# Nanobody variants against the Thermaceae CDGSH-type iron-binding domain

The target was the iron-binding zinc finger CDGSH type domain-containing protein from Thermaceae; the sequence used may be one domain of it. CDGSH domains are best known for holding an iron-sulfur cluster. The binder was a nanobody, and both chains are numbered sequentially as shown.

Target sequence: MRLRFREKGPYVLDLPEGTPFRWNGEERRLERAKLALCRCGRSREKPFCDGSHKEAGFLAEKGELEVQ
Starting design: QVQLVESGGGLVQAGGSLRLSCAVSGRTESSSYYGWFRQAPGKEREFVATIRGSDGRALYADSVKGRFTISRDTAKNMVFLQMNSLKIEDTALYYCAVLPPFYVYDYDDPSDYLYWGQGTQVTVSS

Modelled complex:
Amino acid sequence: MRLRFREKGPYVLDLPEGTPFRWNGEERRLERAKLALCRCGRSREKPFCDGSHKEAGFLAEKGELEVQ
Amino acid sequence: QVQLVESGGGLVQAGGSLRLSCAVSGRTESSSYYGWFRQAPGKEREFVATIRGSDGRALYADSVKGRFTISRDTAKNMVFLQMNSLKIEDTALYYCAVLPPFYVYDYDDPSDYLYWGQGTQVTVSS
């Protein structure tokens, strides 16, 4: 499982397309092979990124973490 | 199934106005971005405007700021693009698109948007 950190942007969790997930009690399936998670702390839809990092001028380096 | 149907395109004289509509059917997350993109012949698809569903904030490409206004009727699930002071270079196929909250990196990047309409043609004549 890989967690990417976008430069000035969100955490990105790499997961297989079709992976089920539950948000606010409702089950969904990924329609892409990833989830974008809030890193800047300003998303109105936490835990997900909503693009607020662009307006906030969020500064952070890119990177990744891999867990087996 | 999410489906988007654009309408309101046509031929208009430079300096004129045109209003595009996008009917969104099917279930979308209320916090989705609802956007307009355009593609001129021989060019790549480019960002025009988007509206964030969670708070209604509108965001525009620099080339259209002050001339175009994006709006949304949440009760009817409609997205609109009011285009004023049209220029010949605004001629393009205009697409409506939806970006769910789970995949947001860049709200102005067409590769982020998941659902797309077929487009409506806007032609601006001199």
């Amino acid at each position: 499982m890989r967690l990417r950190f976008r430069e000035k942007g969100p955490y990105v969790l790499d997961l297989p397309e079709g992976t089920p997930f539950r948000w606010n009690g409702e089950e969904r399936r990924l329609e892409r092979a990833k989830l974008a998670l809030c890193r800047c702390g300003r998303s109105r839809e936490k835990p997900f990124c909503d693009g607020s990092h662009k307006e906030a001028g969020f500064l952070a380096e890119k990177g990744e973490l891999e867990v087996q | 199934q999410v489906q988007l149907v654009e309408s309101g395109g046509g031929l208009v004289q430079a300096g004129g106005s045109l209003r595009l509509s996008c009917a969104v059917s099917g279930r979308t997350e209320s916090s989705s971005y609802y956007g307009w993109f355009r593609q001129a012949p021989g060019k790549e698809r480019e960002f025009v405007a988007t509206i964030r569903g969670s708070d209604g904030r509108a965001l525009y490409a620099d080339s259209v700021k002050g001339r175009f206004t994006i709006s949304r009727d949440t009760a009817k699930n409609m997205v609109f693009l009011q285009m004023n002071s049209l220029k010949i270079e605004d001629t393009a196929l205009y697409y409506c698109a939806v970006l769910p909250p789970f995949y947001v990196y860049d709200y102005d990047d067409p590769s982020d948007y998941l659902y797309w309409g077929q487009g409506t043609q806007v032609t601006v004549s001199s």

Structures and outcomes alike were computed by a prediction model, not measured in a lab.

In its modelled pose, the starting design leaned mostly on CDR3. Binder Phe102 sat against the target's Phe21, Trp23, Arg28 and Phe48, while Tyr103, Tyr105 and Leu114 covered a strongly basic stretch around the target's Arg6, Arg32 and Lys34. Binder Asp106 and Asp108 formed salt bridges with the target's Lys54, and Tyr107 lay beside them. CDR1 added Glu29, paired with the target's Arg28, and Tyr33, which met Asp50. CDR2 contributed Asp55, paired with the target's Arg44. This design was the first reference.

1. The first variant carried the mutations F102N and Y103H. Predicted outcome of the pair: it strongly destabilized the complex with the target, and the reference stayed. Phe102 had packed on the target's Phe21, Trp23, Arg28 and Phe48; Tyr103 had packed on Arg32 and Lys34 and hydrogen-bonded to the backbone of Glu31. Neither replacement was placed reliably. Polar Asn probably suits the greasy patch poorly, but the two mutations were not separated.

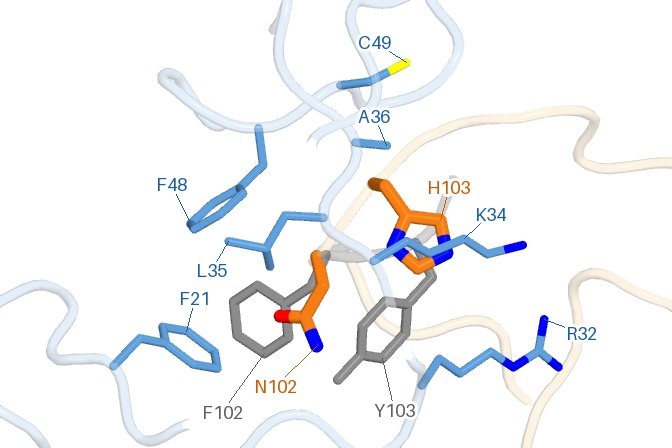
F102N and Y103H laid onto the earlier design's pose, with old side chains in gray, new ones in orange and target residues, including Phe21, Phe48, Arg32 and Lys34, in blue. Throughout, dashed lines are the polar contacts of just the one model drawn; the text counts only contacts that most of the models share.

2. The next variant combined Y103E and Y113W. Following these mutations, the complex with the target was predicted to be less stable, so the reference was kept. Tyr103 had the contacts described above, while Tyr113 touched the target's Arg32 through a backbone hydrogen bond. Neither new side chain had a dependable position. Glu103 would match the charge of Arg32 and Lys34, but it lacks an aromatic ring and would bring a negative charge near the target's Glu31, which may explain part of the loss.

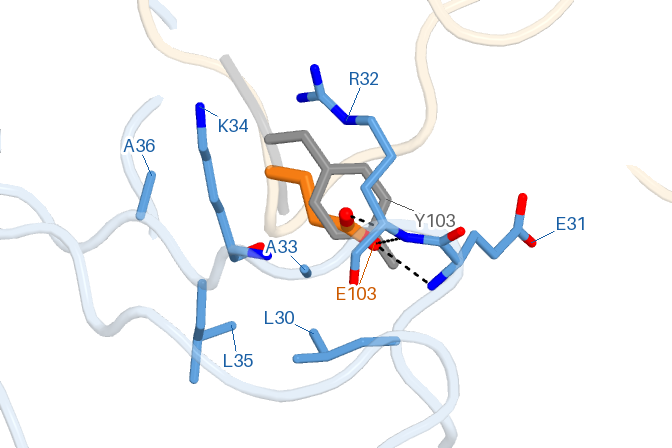
Y103E beside the target's Glu31, Arg32 and Lys34.

3. This variant carried E29Q and Y107Q. As a result of the two mutations, affinity toward the target was predicted to be lost, and the reference did not change. Glu29 had formed a salt bridge with the target's Arg28; Tyr107 had packed on Lys54 and hydrogen-bonded to Glu55. The model gave no trustworthy position for either Gln. A neutral Gln29 cannot form a salt bridge, and Gln107 has no ring, so either change could have contributed.

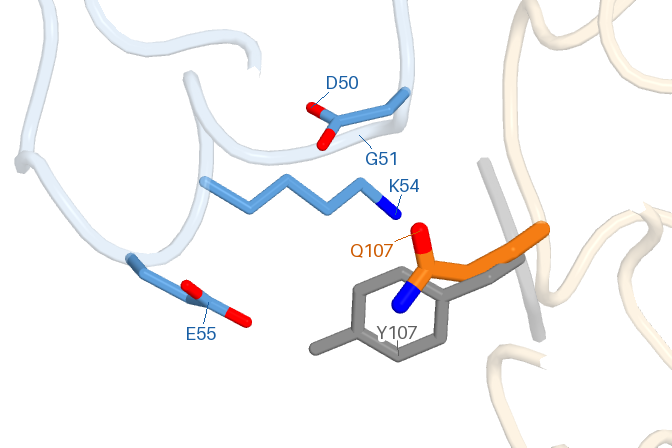
Y107Q near the target's Lys54 and Glu55.

4. V104L and Y105D were tried together. Flag on the pair: a predicted no-op for affinity, which left the reference in place. Leu104 kept Val104's packing on the target's Cys49 and Asp50. Tyr105 had packed on Arg6, Val12, Lys34 and Ala36, with hydrogen bonds to Lys34 and His53; Asp105 gave up most of that surface but formed salt bridges with Arg6 and Lys34. The likeliest reading is a trade of aromatic contact for charge pairing.

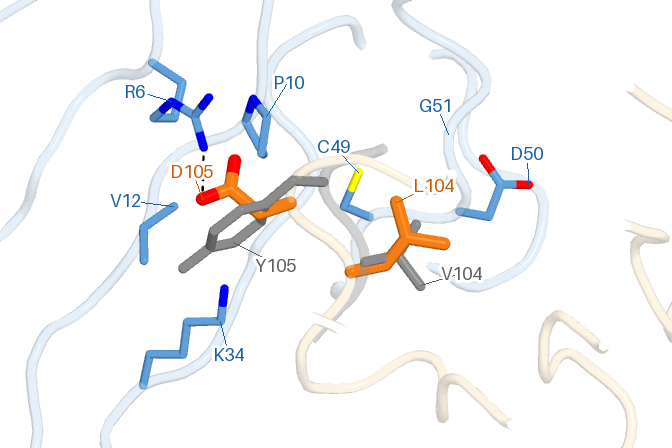
V104L and Y105D near the target's Arg6, Lys34, Cys49 and Asp50.

5. This variant paired F102W with Y107H. Predicted outcome of the two mutations: they destabilized the complex with the target, and the reference stayed. Phe102 still had its place among Phe21, Trp23, Arg28 and Phe48 of the target, and Tyr107 its contacts with Lys54 and Glu55. Neither replacement was positioned with confidence. Trp is aromatic but larger than Phe, so space may have been limiting, although the Tyr107 change could equally be responsible.

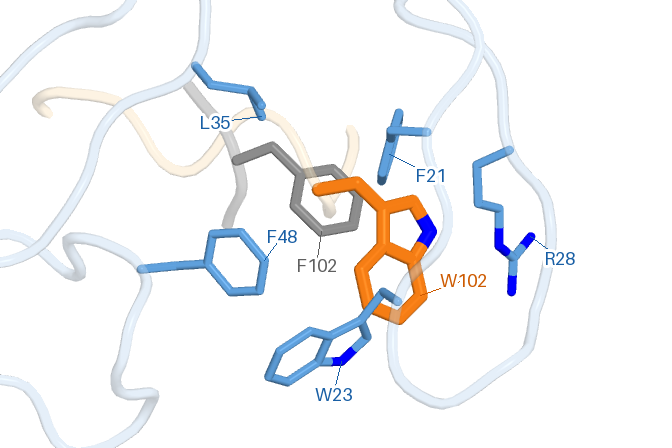
F102W among the target's Phe21, Trp23, Arg28 and Phe48.

6. R27N was tested alone. Following this mutation, the complex with the target was predicted to be equally stable, and the reference was retained. Arg27 had formed a salt bridge with the target's Glu26 while sitting close to the like-charged Arg28. Asn27 made no lasting contact. Losing the attraction and the repulsion together may have roughly cancelled out.

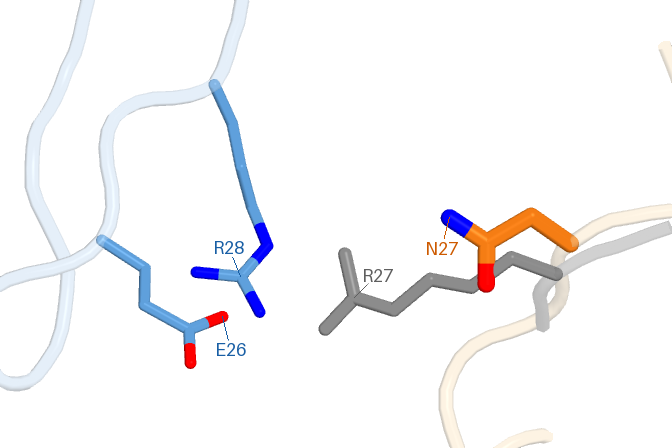
R27N near the target's Glu26 and Arg28.

7. D112N was also tested alone. As a result of this mutation, affinity toward the target was predicted to be gained, and the variant became the new reference, carrying Asn112 forward. Asp112 had made a backbone hydrogen bond to the target's Arg32; Asn112 only grazed that residue. Elsewhere, binder Ser54 began to pack on Glu45, while Tyr105 picked up Pro10 but let go of Val12, Lys34 and Ala36. These contacts do not explain the gain.

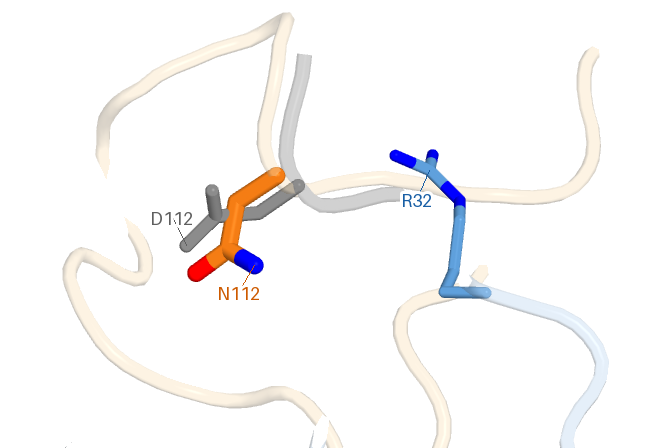
D112N beside the target's Arg32.

8. On that reference, Y33H and Y105E were introduced. Flag on the pair: a predicted affinity gain, so both mutations were carried forward. His33 kept Tyr33's packing on the target's Asp50 and hydrogen bond to its backbone. Tyr105 had packed on Arg6 and Pro10 and hydrogen-bonded to His53; Glu105 instead formed salt bridges with Arg4, Arg6 and Lys34. An acid suits this basic cluster, which probably helped, though the two mutations were not tested apart. Binder Asp55 and Arg57 each lost a salt bridge, with the target's Arg44 and Glu55 respectively.

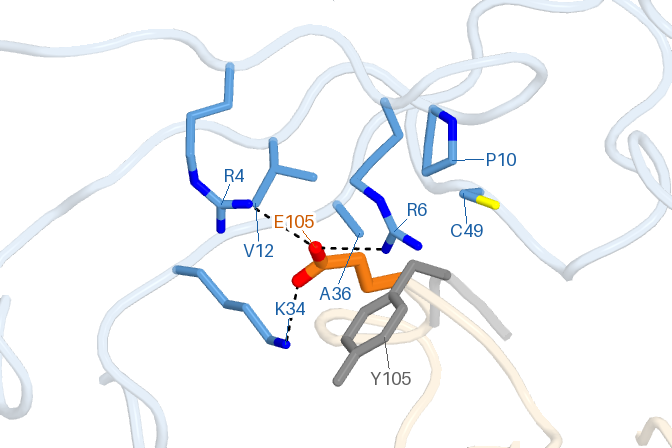
Y105E among the target's Arg4, Arg6 and Lys34.

9. P101L came next, alone. Predicted outcome of P101L: it left the complex with the target unchanged, and the reference stayed. Pro101 had made only light contact with the target's Glu45, Phe48 and Cys49, whereas Leu101 packed on Trp23, Glu45 and Phe48. The added nonpolar contact may have been offset elsewhere, since Arg52 lost its hydrogen bond to the backbone of Asp50 and Glu105 lost its packing on Arg6.

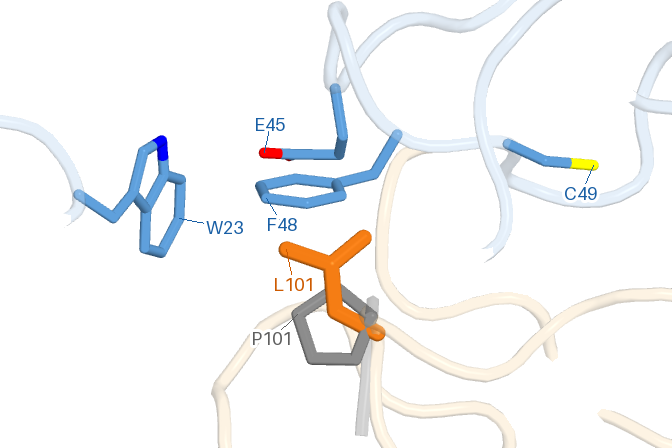
P101L near the target's Trp23, Glu45 and Phe48.

10. This variant combined H33S and S111F. Following these mutations, the complex with the target was predicted to be much less stable, and the reference was kept. His33 had packed on the target's Asp50 and hydrogen-bonded to its backbone; Ser111 had offered Arg32 a backbone hydrogen bond. Neither new residue was confidently placed. Ser is much smaller than His, and Phe much bulkier than Ser, so either swap might have disturbed the fit.

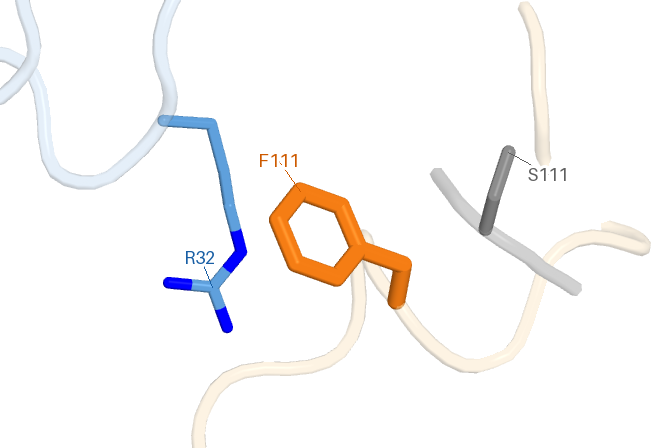
S111F near the target's Arg32.

11. F102S and Y107H were then combined. As a result of the pair, a large loss of affinity toward the target was predicted, and the reference did not change. Phe102 had kept its four-residue patch, and Tyr107 had packed on the target's Gly51 and Lys54 with a hydrogen bond to Glu55. Again, neither replacement settled in a reliable position. Small, polar Ser probably cannot fill the space of an aromatic ring, but the share due to His107 is unknown.

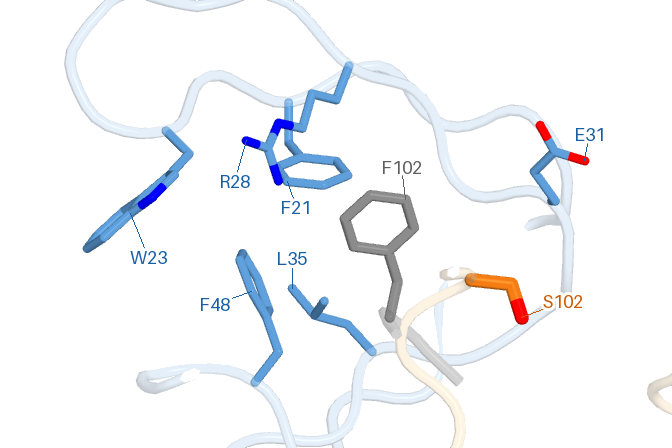
F102S near the target's Phe21, Trp23, Arg28 and Phe48.

12. This variant carried R27I and R52S. Flag on the two mutations: a predicted affinity loss, leaving the reference as it was. Position 27 had no lasting target contact before or after. Arg52, however, had packed on the target's Asp50, hydrogen-bonded to its backbone and formed a salt bridge with Glu55; Ser52 kept none of this. Losing a positive charge beside two acids is a plausible cause, though R52S was not tested alone.

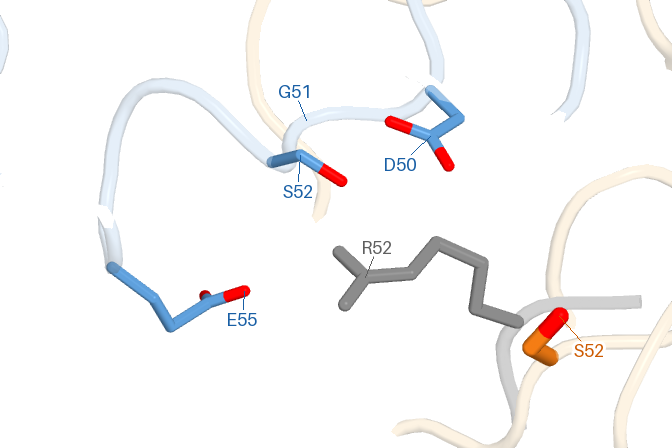
R52S near the target's Asp50 and Glu55.

13. S31T and N112K were paired. Predicted outcome of the pair: it left the complex with the target unchanged, so neither was adopted. Thr31 kept Ser31's hydrogen bond to and packing on the target's Glu45. Asn112 had hydrogen-bonded to Lys34, while Lys112 sat near the like-charged Arg6. That repulsion was apparently tolerable, perhaps because Glu105 gained contacts with Pro10, Lys34 and His53, even as it lost its salt bridge with Arg4.

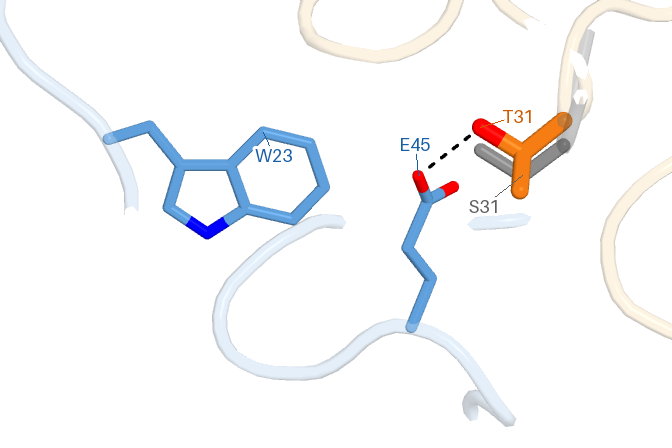
S31T near the target's Trp23 and Glu45.

14. S54D was combined with Y113D. Following these mutations, the complex with the target was predicted to be much less stable, and the reference stayed. Ser54 had packed on the target's Arg44 and Asp50 and hydrogen-bonded to Asp50; Tyr113 had made its backbone hydrogen bond to Arg32. The model could not place either Asp convincingly. A negative charge at position 54 may have been unwelcome beside Asp50, but the pair hides each mutation's share.

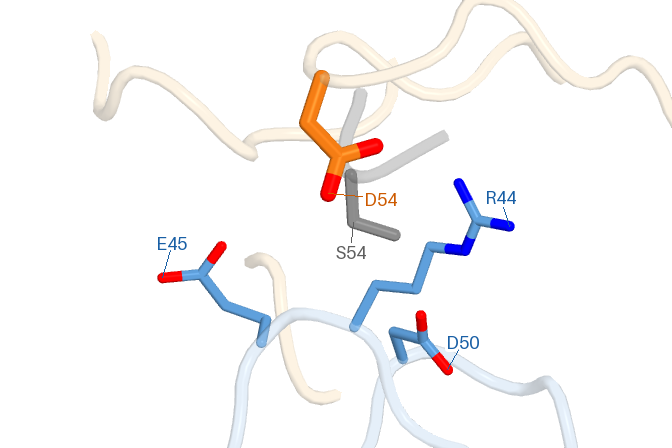
S54D laid onto the earlier design's pose, near the target's Arg44, Glu45 and Asp50.

15. L114R was tested alone. As a result of this mutation, a large loss of affinity toward the target was predicted, and the reference was retained. Leu114 had packed on the target's Glu31 and Arg32. Arg114 instead lay close to Arg32, and the neighbouring backbone hydrogen bond from Tyr113 disappeared. Two positive charges brought together are a likely cause.

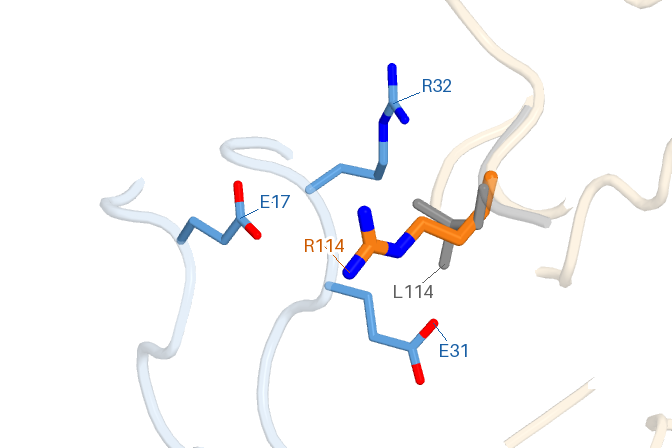
L114R near the target's Glu31 and Arg32.

16. V104I was also tested alone. Flag on V104I: a predicted affinity loss, with the reference unchanged. Val104 had packed on the target's Cys49 and Asp50; Ile104 kept only Asp50. Glu105 also lost its packing on Arg6. The poorer fit at Cys49 may matter, but size alone is a weak explanation, since the equally large Leu104 had kept both contacts in a neutral pair.

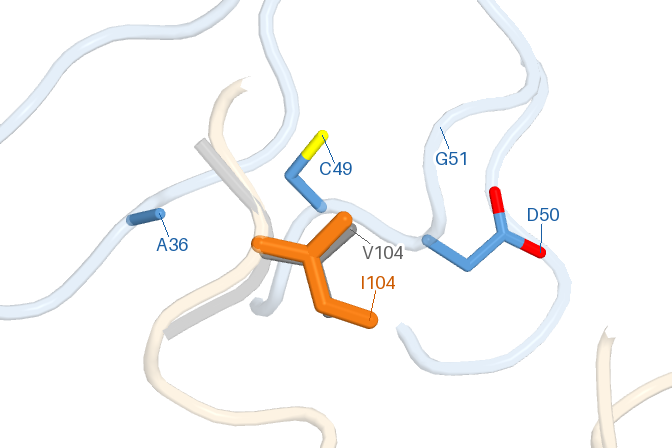
V104I near the target's Cys49 and Asp50.

17. S111E was combined with Y113Q. Predicted outcome of the pair: it stabilized the complex with the target, and both mutations joined the reference. Ser111 had made a backbone hydrogen bond to the target's Arg32, which Glu111 only brushed against; Gln113 kept Tyr113's backbone hydrogen bond to the same residue. Glu111 puts a negative charge near a basic surface, which may have helped. The contacts explain little more, because Glu105 lost its salt bridge with Arg4 and Asn112 its hydrogen bond to Lys34.

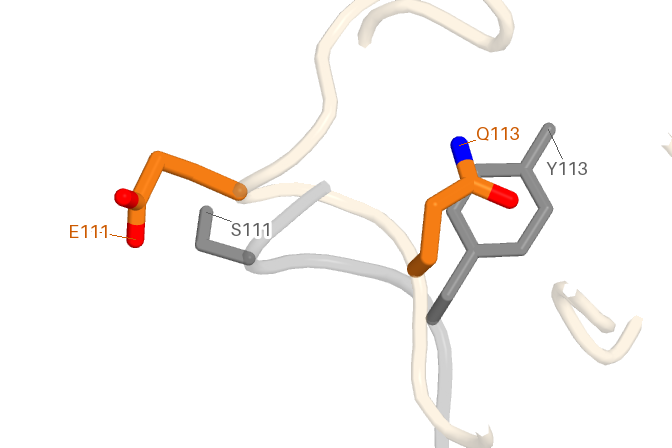
S111E and Y113Q, with no target residue close enough to be drawn.

The last reference was the best design overall. It carried Y33H, Y105E, S111E, D112N and Y113Q, and was predicted to bind far better than the starting design, with moderate confidence in its interface.

Final design: QVQLVESGGGLVQAGGSLRLSCAVSGRTESSSHYGWFRQAPGKEREFVATIRGSDGRALYADSVKGRFTISRDTAKNMVFLQMNSLKIEDTALYYCAVLPPFYVEDYDDPENQLYWGQGTQVTVSS

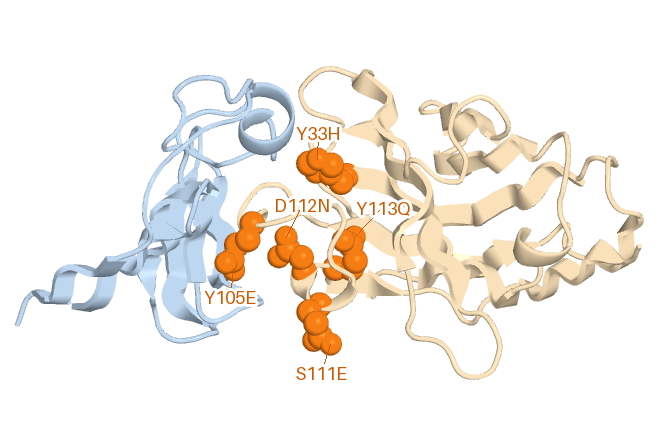
The whole final complex, with the target in pale blue, the binder in pale orange and the side chains that differ from the start as orange spheres.

## What this target wants from a binder

The predictions favor an aromatic anchor of Phe's size at binder position 102, facing the target's Phe21, Trp23, Arg28 and Phe48. Asn, Ser and Trp there all appeared in losing variants, though always with a second mutation. Tyr103 and Tyr107 also look worth keeping, with the same caveat. The clearest single-mutation warnings are at positions 114 and 104: a nonpolar Leu114 was favored strongly over Arg beside the target's Arg32, and Val104 over Ile beside Cys49.

Around the target's Arg4, Arg6 and Lys34, an acid at position 105 is well matched. Glu came with a gain and the shorter Asp with no change, each in a pair. Binder Asp106 and Asp108 extend this charge pairing to Lys54, although neither was varied. Around the target's Asp50 and Glu55 the preference appears to reverse: Arg52 fits there, and adding an acid at position 54 looks risky. Position 33 worked as Tyr or His, while Ser appeared in a strongly losing pair.

At position 112, Asn was favored over Asp for reasons the contacts do not show. Glu111 and Gln113 are supported only as a pair. Positions 27 and 101 seem forgiving, so they offer little leverage. In short, the predictions favor keeping the aromatic anchor, meeting the basic patch with acids, and avoiding new positive charge beside Arg32.